# A nanobody against a dinitrogenase iron-molybdenum cofactor biosynthesis protein

The target, a bacterial dinitrogenase iron-molybdenum cofactor biosynthesis protein: MKVIVTSEGKNLDSKVDQRFGRAKYFMLVDTDTMEYQVIDNEAVSQGGGAGVKAAQITIDSGAKVLLTGNVGPNAYEVLKSGGMDIIVGVNGTIREAIQKFKSGELKSEGGPNVASHHGLQ

The starting nanobody, numbered sequentially along the chain: QVQLQESGGGLVQPGGSLRLSCAASGSTSNIYIMGWYRQVPGKERELVATIHKRGRTYFADSARGRFTISRGNAKNTVYLQMNNLKPEDTAVYYCWSLELGDEPTKTWGQGTQVTVSS

Predicted starting complex, target first:
């Protein structure tokens, strides 16, 4: 299964980036093989709309599941509209997050966990 | 500039079917997602179904298994086929699009009324 994770760095021992729209990288991980691709987040430099642009990038990656820290309401709406399963509040390293996802320890949230005016969206 | 025009709403008995159409016009080349929201008076709009430009679809739980979403041959028209309609489906249905360009842009149609009543 392909899962996308917001990341502060470029390898599986990097920390999950707690910001969705302004994450440094997206890590597209095959959970069966643990092979991965690093995608630069082009939205990080945008003044407004970063969450929507980040959502486009993650939907276009082909991942079915997003693991991240915080998602604002505008980004959440676009991600859901694109058919993404969204798991928020994810901590630790990318490797740890993927292991928790594979074990069933992580559950989808019912909505956004950051108000839009808090600037991450 | 994208404009969206809905059609196909109306009155139908429970268990019946309706097909909504949404025609997009104007500068449509950057449309990324199209779909449908609905709104019951006094409540917030809720997502019903979407279709991504590459064909990936999403359905809210209330629509899953009863509704289908598709594009027309020219790709500028989106259809919502609604089967086995229930009184709870009564709402104004809004076509919606997300346009991608230098800045993401949302566009809404004017809405079409669907009424399911015996």
């Amino acid at each position: 299964m392909k899962v996308i994770v917001t990341s502060e760095g470029k390898n599986l021992d990097s920390k999950v980036d707690q910001r969705f729209g302004r994450a440094k990288y997206f890590m597209l991980v095959d959970t069966d093989t643990m092979e991965y691709q690093v995608i630069d987040n082009e939205a990080v430099s945008q003044g407004g709309g970063a969450g929507v642009k980040a959502a486009q990038i993650t939907i276009d990656s082909g991942a079915k599941v997003l693991l991240t820290g915080n998602v604002g309401p505008n980004a959440y709406e676009v991600l859901k509209s694109g058919g993404m399963d969204i798991i928020v509040g994810v901590n630790g390293t990318i490797r740890e997050a993927i292991q928790k996802f594979k074990s069933g320890e992580l559950k989808s949230e019912g909505g956004p966990n950051v108000a839009s005016h808090h600037g991450l969206q | 500039q994208v404009q969206l025009q809905e059609s196909g709403g109306g009155l139908v008995q429970p268990g019946g079917s309706l097909r909504l159409s949404c025609a997009a016009s104007g500068s449509t080349s950057n449309i990324y997602i199209m779909g449908w929201y609905r709104q019951v008076p006094g409540k917030e709009r809720e997502l019903v179904a979407t279709i991504h430009k590459r064909g990936r679809t999403y359905f809210a739980d209330s629509a899953r298994g009863r509704f289908t979403i598709s594009r027309g041959n020219a790709k500028n028209t989106v259809y919502l086929q609604m089967n086995n309609l229930k009184p709870e489906d009564t709402a104004v249905y809004y076509c919606w699009s997300l346009e991608l360009g230098d800045e993401p842009t949302k566009t809404w149609g004017q809405g079409t009324q669907v009424t399911v009543s015996s």

Every structure and outcome here reflects how a predictive model sees the interface, and none comes from an experiment.

## CDR1 and CDR2 along the target's helices

Q: The binder's Tyr32 in CDR1 rests on the target's Gln56, Ile59 and Asp60, hydrogen-bonding to Asp60 and the Gln56 backbone. In CDR2, Arg54 forms a salt bridge with Asp60, while Arg56 bonds to the backbone of target Ala63 and Gly82, near the like-charged Lys64. What do Tyr32Ile, Arg54Pro and Arg56Gly do together?

A: The modelled interaction gets far weaker, with no reliable binding pose. All three side chains lose their hydrogen-bonding groups, so none can be blamed individually. The starting design remains the baseline.

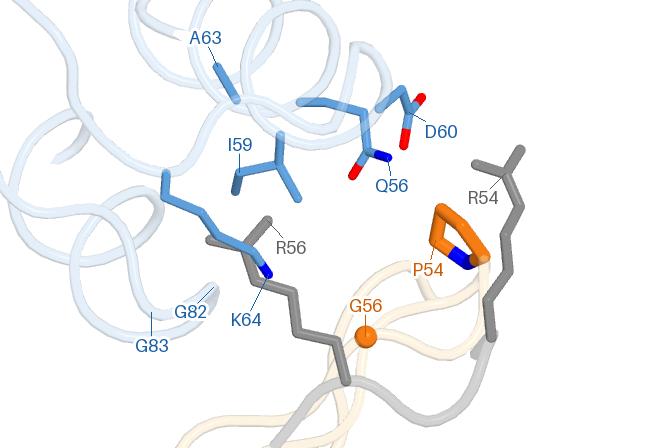
Arg54Pro and Arg56Gly, with old side chains in gray, new ones in orange, and target residues including Asp60, Ala63, Lys64 and Gly82 in blue. These views use one predicted model apiece and draw its polar contacts as dashes; the text goes by what most predictions agree on, which may be fewer bonds.

Q: What if only Tyr32Glu is made, replacing the ring that lies on target Gln56, Ile59 and Asp60?

A: This mutant underperforms badly in silico and cannot be placed with confidence. Glutamate lacks the ring's broad surface, and probably brings negative charge too close to Asp60.

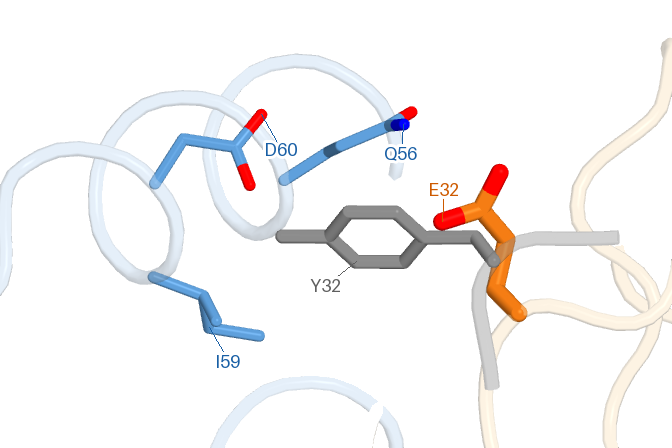
Tyr32Glu with target Gln56, Ile59 and Asp60.

Q: Next door in CDR1, Ile33 sits against the target's Ser81. Does its isomer, introduced by Ile33Leu, make a difference?

A: The substitution is predicted to be advantageous and joins the baseline. Leu33 still touches Ser81, and the binder's Arg56 is no longer close to target Lys64. Less repulsion or a better fit may help, though the contacts offer no firm explanation.

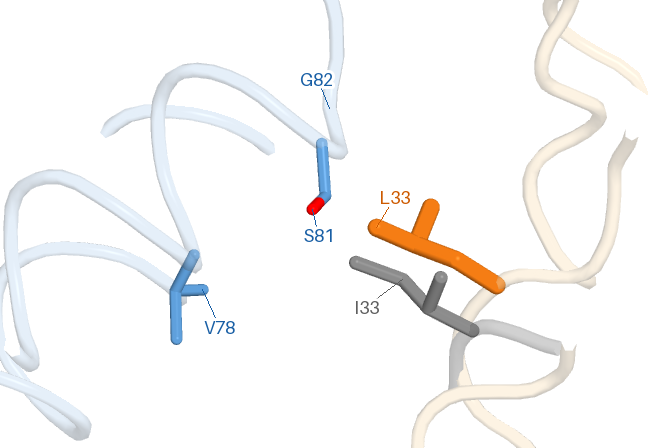
Ile33Leu with target Val78, Ser81 and Gly82.

## CDR3 and CDR1 across the helical face

Q: Pro104 in the binder's CDR3 contacts target Val52, Asn74 and Val78. How does Pro104Leu fare?

A: The modelled interaction gets weaker, so the baseline keeps proline. Leu104 reaches only Val52, although the binder's Thr50 gains contact with target Ser81. In this setting, leucine seems to cover less of the patch than proline does.

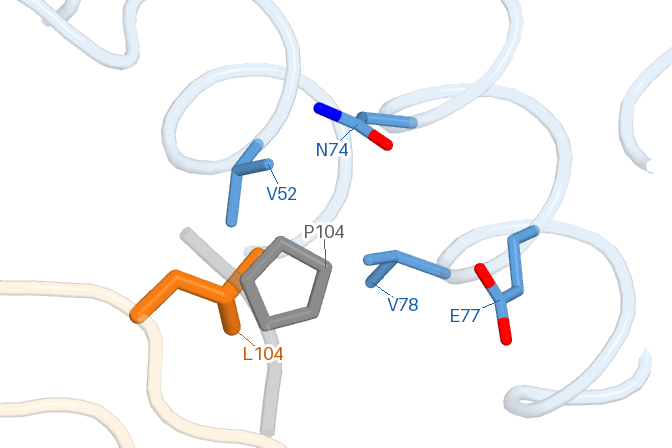
Pro104Leu with target Val52, Asn74, Glu77 and Val78.

Q: Tyr32Asp puts a short acid where the binder's tyrosine bonds to target Gln56 and Asp60. What follows?

A: The mutant is expected to be a much weaker binder, and no dependable pose emerges. As with glutamate, lost packing and repulsion from Asp60 are plausible causes.

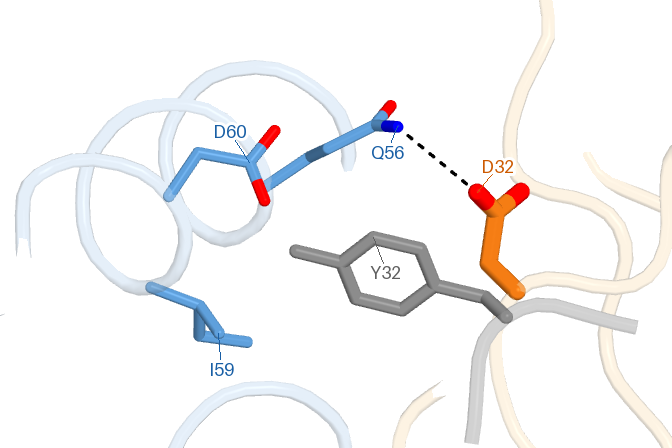
Tyr32Asp with target Gln56, Ile59 and Asp60.

Q: Besides Tyr32 on target Gln56, Ile59 and Asp60, the binder has Leu33 on Ser81 and CDR3's Asp102 just grazing Gly48, Gly49 and Val52. What comes of combining Tyr32Arg, Leu33Gln and Asp102Tyr?

A: The combination is predicted to be severely damaging, leaving the complex unresolved. Arginine could in principle pair with Asp60, but two CDR1 packing residues vanish at once, and the three effects cannot be separated.

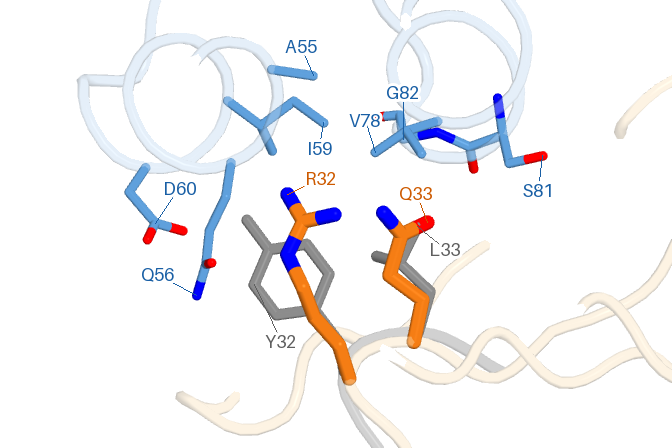
Tyr32Arg and Leu33Gln with target residues including Gln56, Ile59, Asp60 and Ser81.

Q: The binder's Leu100 in CDR3 nestles against target Val52, Gln56 and Val78. What happens with the larger, aromatic Leu100Tyr?

A: It underperforms the baseline in silico. The pose shifts, and Tyr100 leaves both valines, contacting Gln56 and Asp60 and hydrogen-bonding to the latter. The binder's Tyr32 loses Ile59 and Asp60, while its Arg56 again nears target Lys64. The new bond apparently comes at the cost of existing contacts.

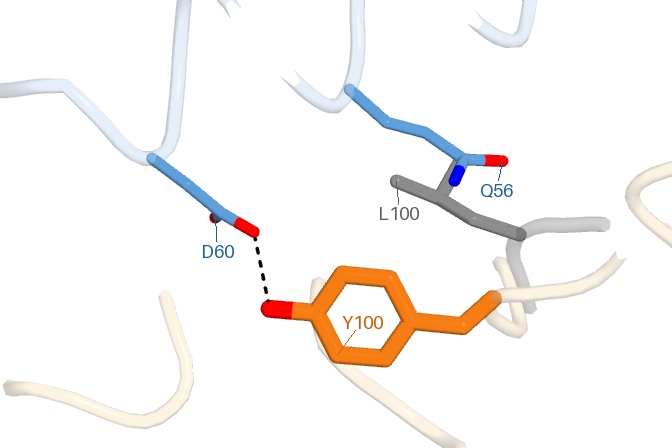
Leu100Tyr with target Gln56 and Asp60, the old binder overlaid on the new pose.

Q: Tyr32Leu offers a purely hydrophobic side chain where tyrosine both packs and bonds along target Gln56, Ile59 and Asp60. How does it compare?

A: A weaker binder is expected. Leu32 keeps Gln56 and Ile59 but loses Asp60 and both hydrogen bonds, and the binder's His52 also releases Asp60. In the shifted pose, binder Leu33 meets Ile59, Lys53 forms a salt bridge with Asp60, and Glu99 makes a backbone hydrogen bond to Gln56. These gains do not seem to make up for the tyrosine.

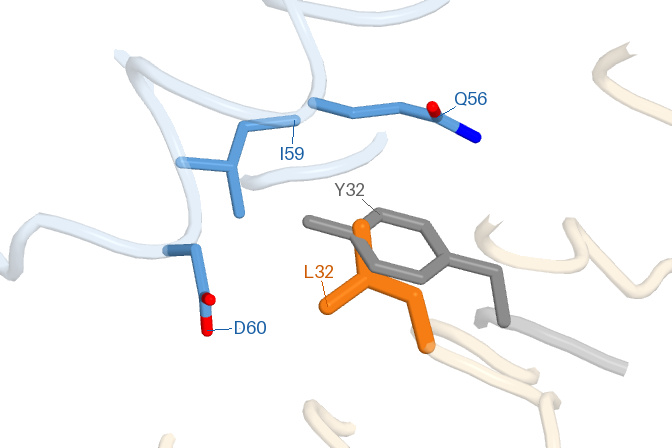
Tyr32Leu with target Gln56, Ile59 and Asp60.

Q: What does a positive charge, from Leu100Arg, do at the binder position touching target Val52, Gln56 and Val78?

A: The substitution is predicted to be damaging. Arg100 keeps Gln56 and forms a salt bridge with Asp60, but abandons the valines. The binder's Tyr32 loses both hydrogen bonds and its packing against Asp60. Like Tyr100, arginine appears to compete with Tyr32 for the same partner.

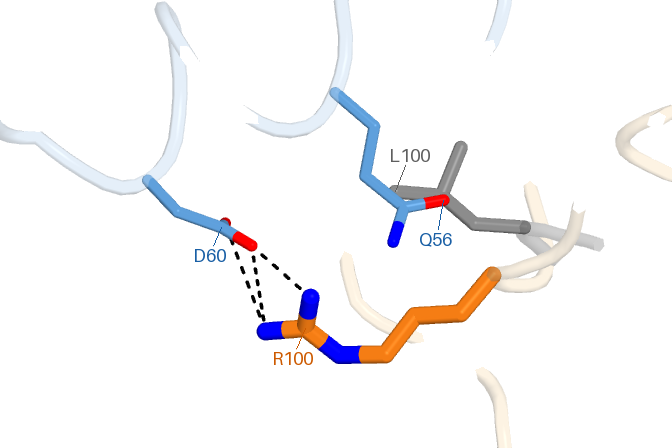
Leu100Arg with target Gln56 and Asp60, the old binder overlaid on the new pose.

Q: Leu100Asn keeps roughly leucine's shape beside target Val52, Gln56 and Val78, but makes it polar. What is the result?

A: The modelled interaction gets much weaker, and the binder's placement becomes uncertain. An amide is probably a poor partner for two valines, which suggests that leucine's hydrophobicity matters here.

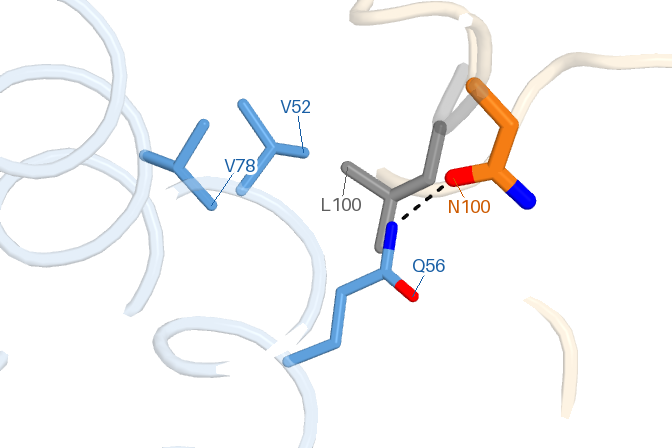
Leu100Asn with target Val52, Gln56 and Val78.

Q: How does the long, flexible side chain of Tyr32Met do in place of the ring on target Gln56, Ile59 and Asp60?

A: In silico it underperforms by a wide margin, yielding no trustworthy pose. Methionine cannot reproduce tyrosine's hydrogen bonds, though why it fares worse than leucine is unclear.

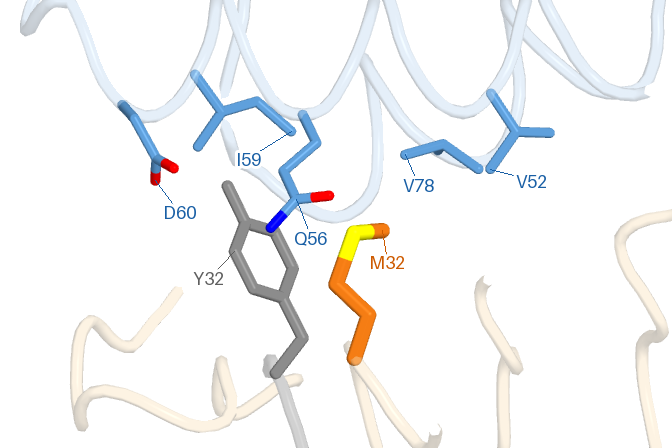
Tyr32Met with target Val52, Gln56, Ile59, Asp60 and Val78.

Q: And the compact Tyr32Val, facing those same target residues, Gln56, Ile59 and Asp60?

A: This mutant is expected to be a far weaker binder, again without a convincing pose. Valine has no hydroxyl and is probably too short to span the surface tyrosine covers.

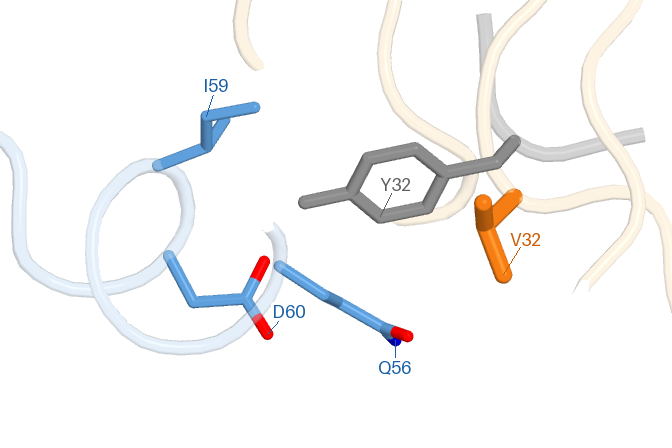
Tyr32Val with target Gln56, Ile59 and Asp60.

Q: The binder's Leu33 leans on target Ser81. What changes when Leu33Thr places a hydroxyl near that serine?

A: The substitution is predicted to be highly damaging, and no clear docking arrangement remains. Since isoleucine and leucine both support a pose, this position likely needs more nonpolar bulk than threonine supplies.

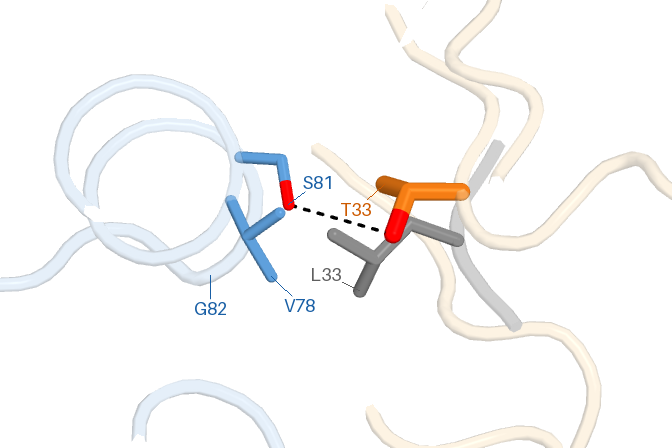
Leu33Thr with target Val78, Ser81 and Gly82.

## CDR2 and CDR3 on either side of the site

Q: In CDR2, His52 hydrogen-bonds to target Asp60 and Tyr58 lies on Gly83, while CDR3's Pro104 touches Val52, Asn74 and Val78. What do His52Thr, Tyr58Asn and Pro104Leu do jointly?

A: The mutant outperforms in silico, and all three substitutions enter the baseline. Thr52 only brushes Ile59, Asn58 stays on Gly83, and Leu104 covers Val52, Asn74, Glu77 and Val78. Elsewhere in the binder, Arg54 gains packing on Asp60, Arg56 gains Ile59 and a bond to the Gly82 backbone, and Tyr32 loses its bond to the Gln56 backbone.

Pro104Leu alone was predicted to be damaging, so context matters. The smaller CDR2 residues may let the binder settle differently, but no single substitution can take the credit.

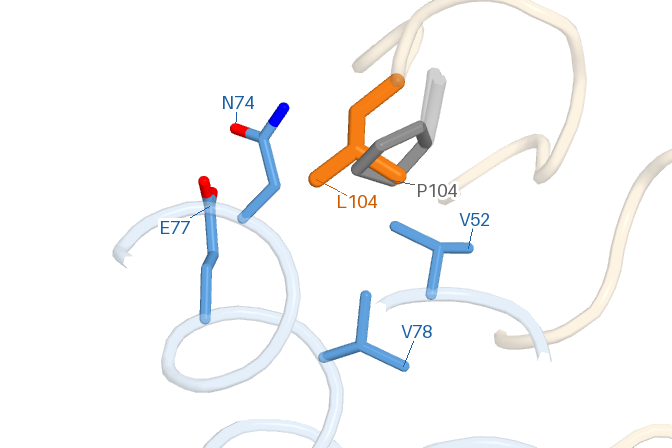
Pro104Leu with target Val52, Asn74, Glu77 and Val78.

Q: The binder's Arg54 now rests against target Asp60. What is the effect of Arg54Lys, which keeps the charge on a slimmer side chain?

A: The modelled interaction gets stronger, and Lys54 is carried into the baseline. It packs against Asp60 as arginine did. The binder's Asn58 adds target Gly82, while its Trp96 loses Ser81. These small changes do not clearly explain the gain.

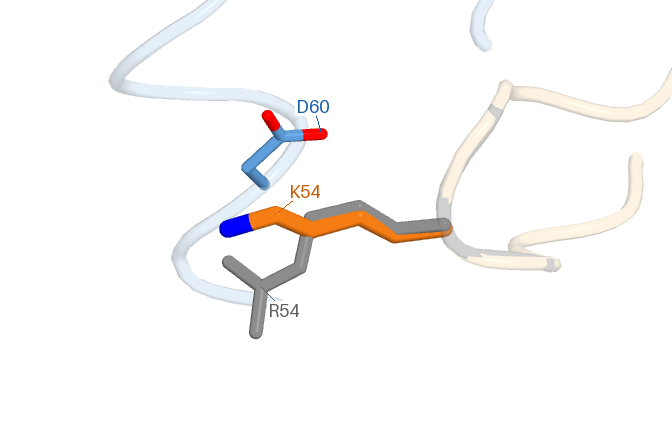
Arg54Lys with target Asp60.

Q: Leu98 in the binder's CDR3 makes only glancing contact with target Val78. Does Leu98Glu matter?

A: It is predicted to be damaging and is not kept. Glu98 lies near the target's Glu77, where the like charges probably repel. The binder's Asn58 gains a bond to the Ser81 backbone, but its Leu33 loses Gly82.

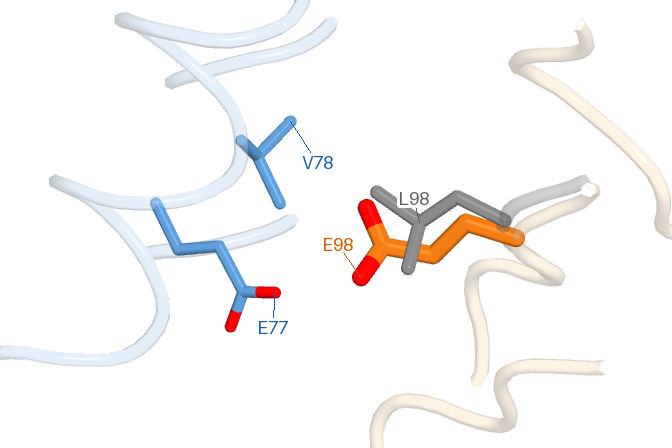
Leu98Glu with target Glu77 and Val78.

## What this target wants

The best design carries Ile33Leu, His52Thr, Arg54Lys, Tyr58Asn and Pro104Leu. It has a confidently modelled interface and is expected to be a far stronger binder than the starting nanobody.

Its sequence: QVQLQESGGGLVQPGGSLRLSCAASGSTSNIYLMGWYRQVPGKERELVATITKKGRTNFADSARGRFTISRGNAKNTVYLQMNNLKPEDTAVYYCWSLELGDELTKTWGQGTQVTVSS

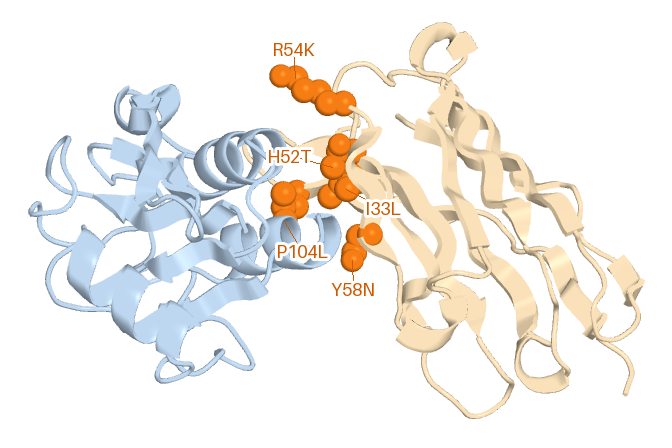
The final complex, with the target in pale blue, the binder in pale orange and the side chains that differ from the start as orange spheres.

The predictions favor tyrosine at binder position 32, covering target Gln56, Ile59 and Asp60 and hydrogen-bonding to Asp60. They also favor leucine at 33 against Ser81 and Gly82, and at 100 against Val52, Gln56 and Val78. Leucine at 104 extends the packing to Asn74 and Glu77, but was favored only alongside Thr52 and Asn58.

Polar residues surround this core. Lysine is preferred to arginine at binder position 54, beside target Asp60. The binder's Arg56 bonds to the backbone of Ile59, Ala63, Gly82 and Gly83, and its Asn58 lies on those glycines. Binder Thr50 bonds to the Ser81 backbone and Lys106 pairs with Glu77, although neither was varied.

The predictions argue against replacing binder Tyr32, putting small polar residues at 33 or 100, and placing acids near target Asp60 or Glu77. They also disfavor long side chains at 100 that reach for Asp60, giving up the valines and disturbing Tyr32.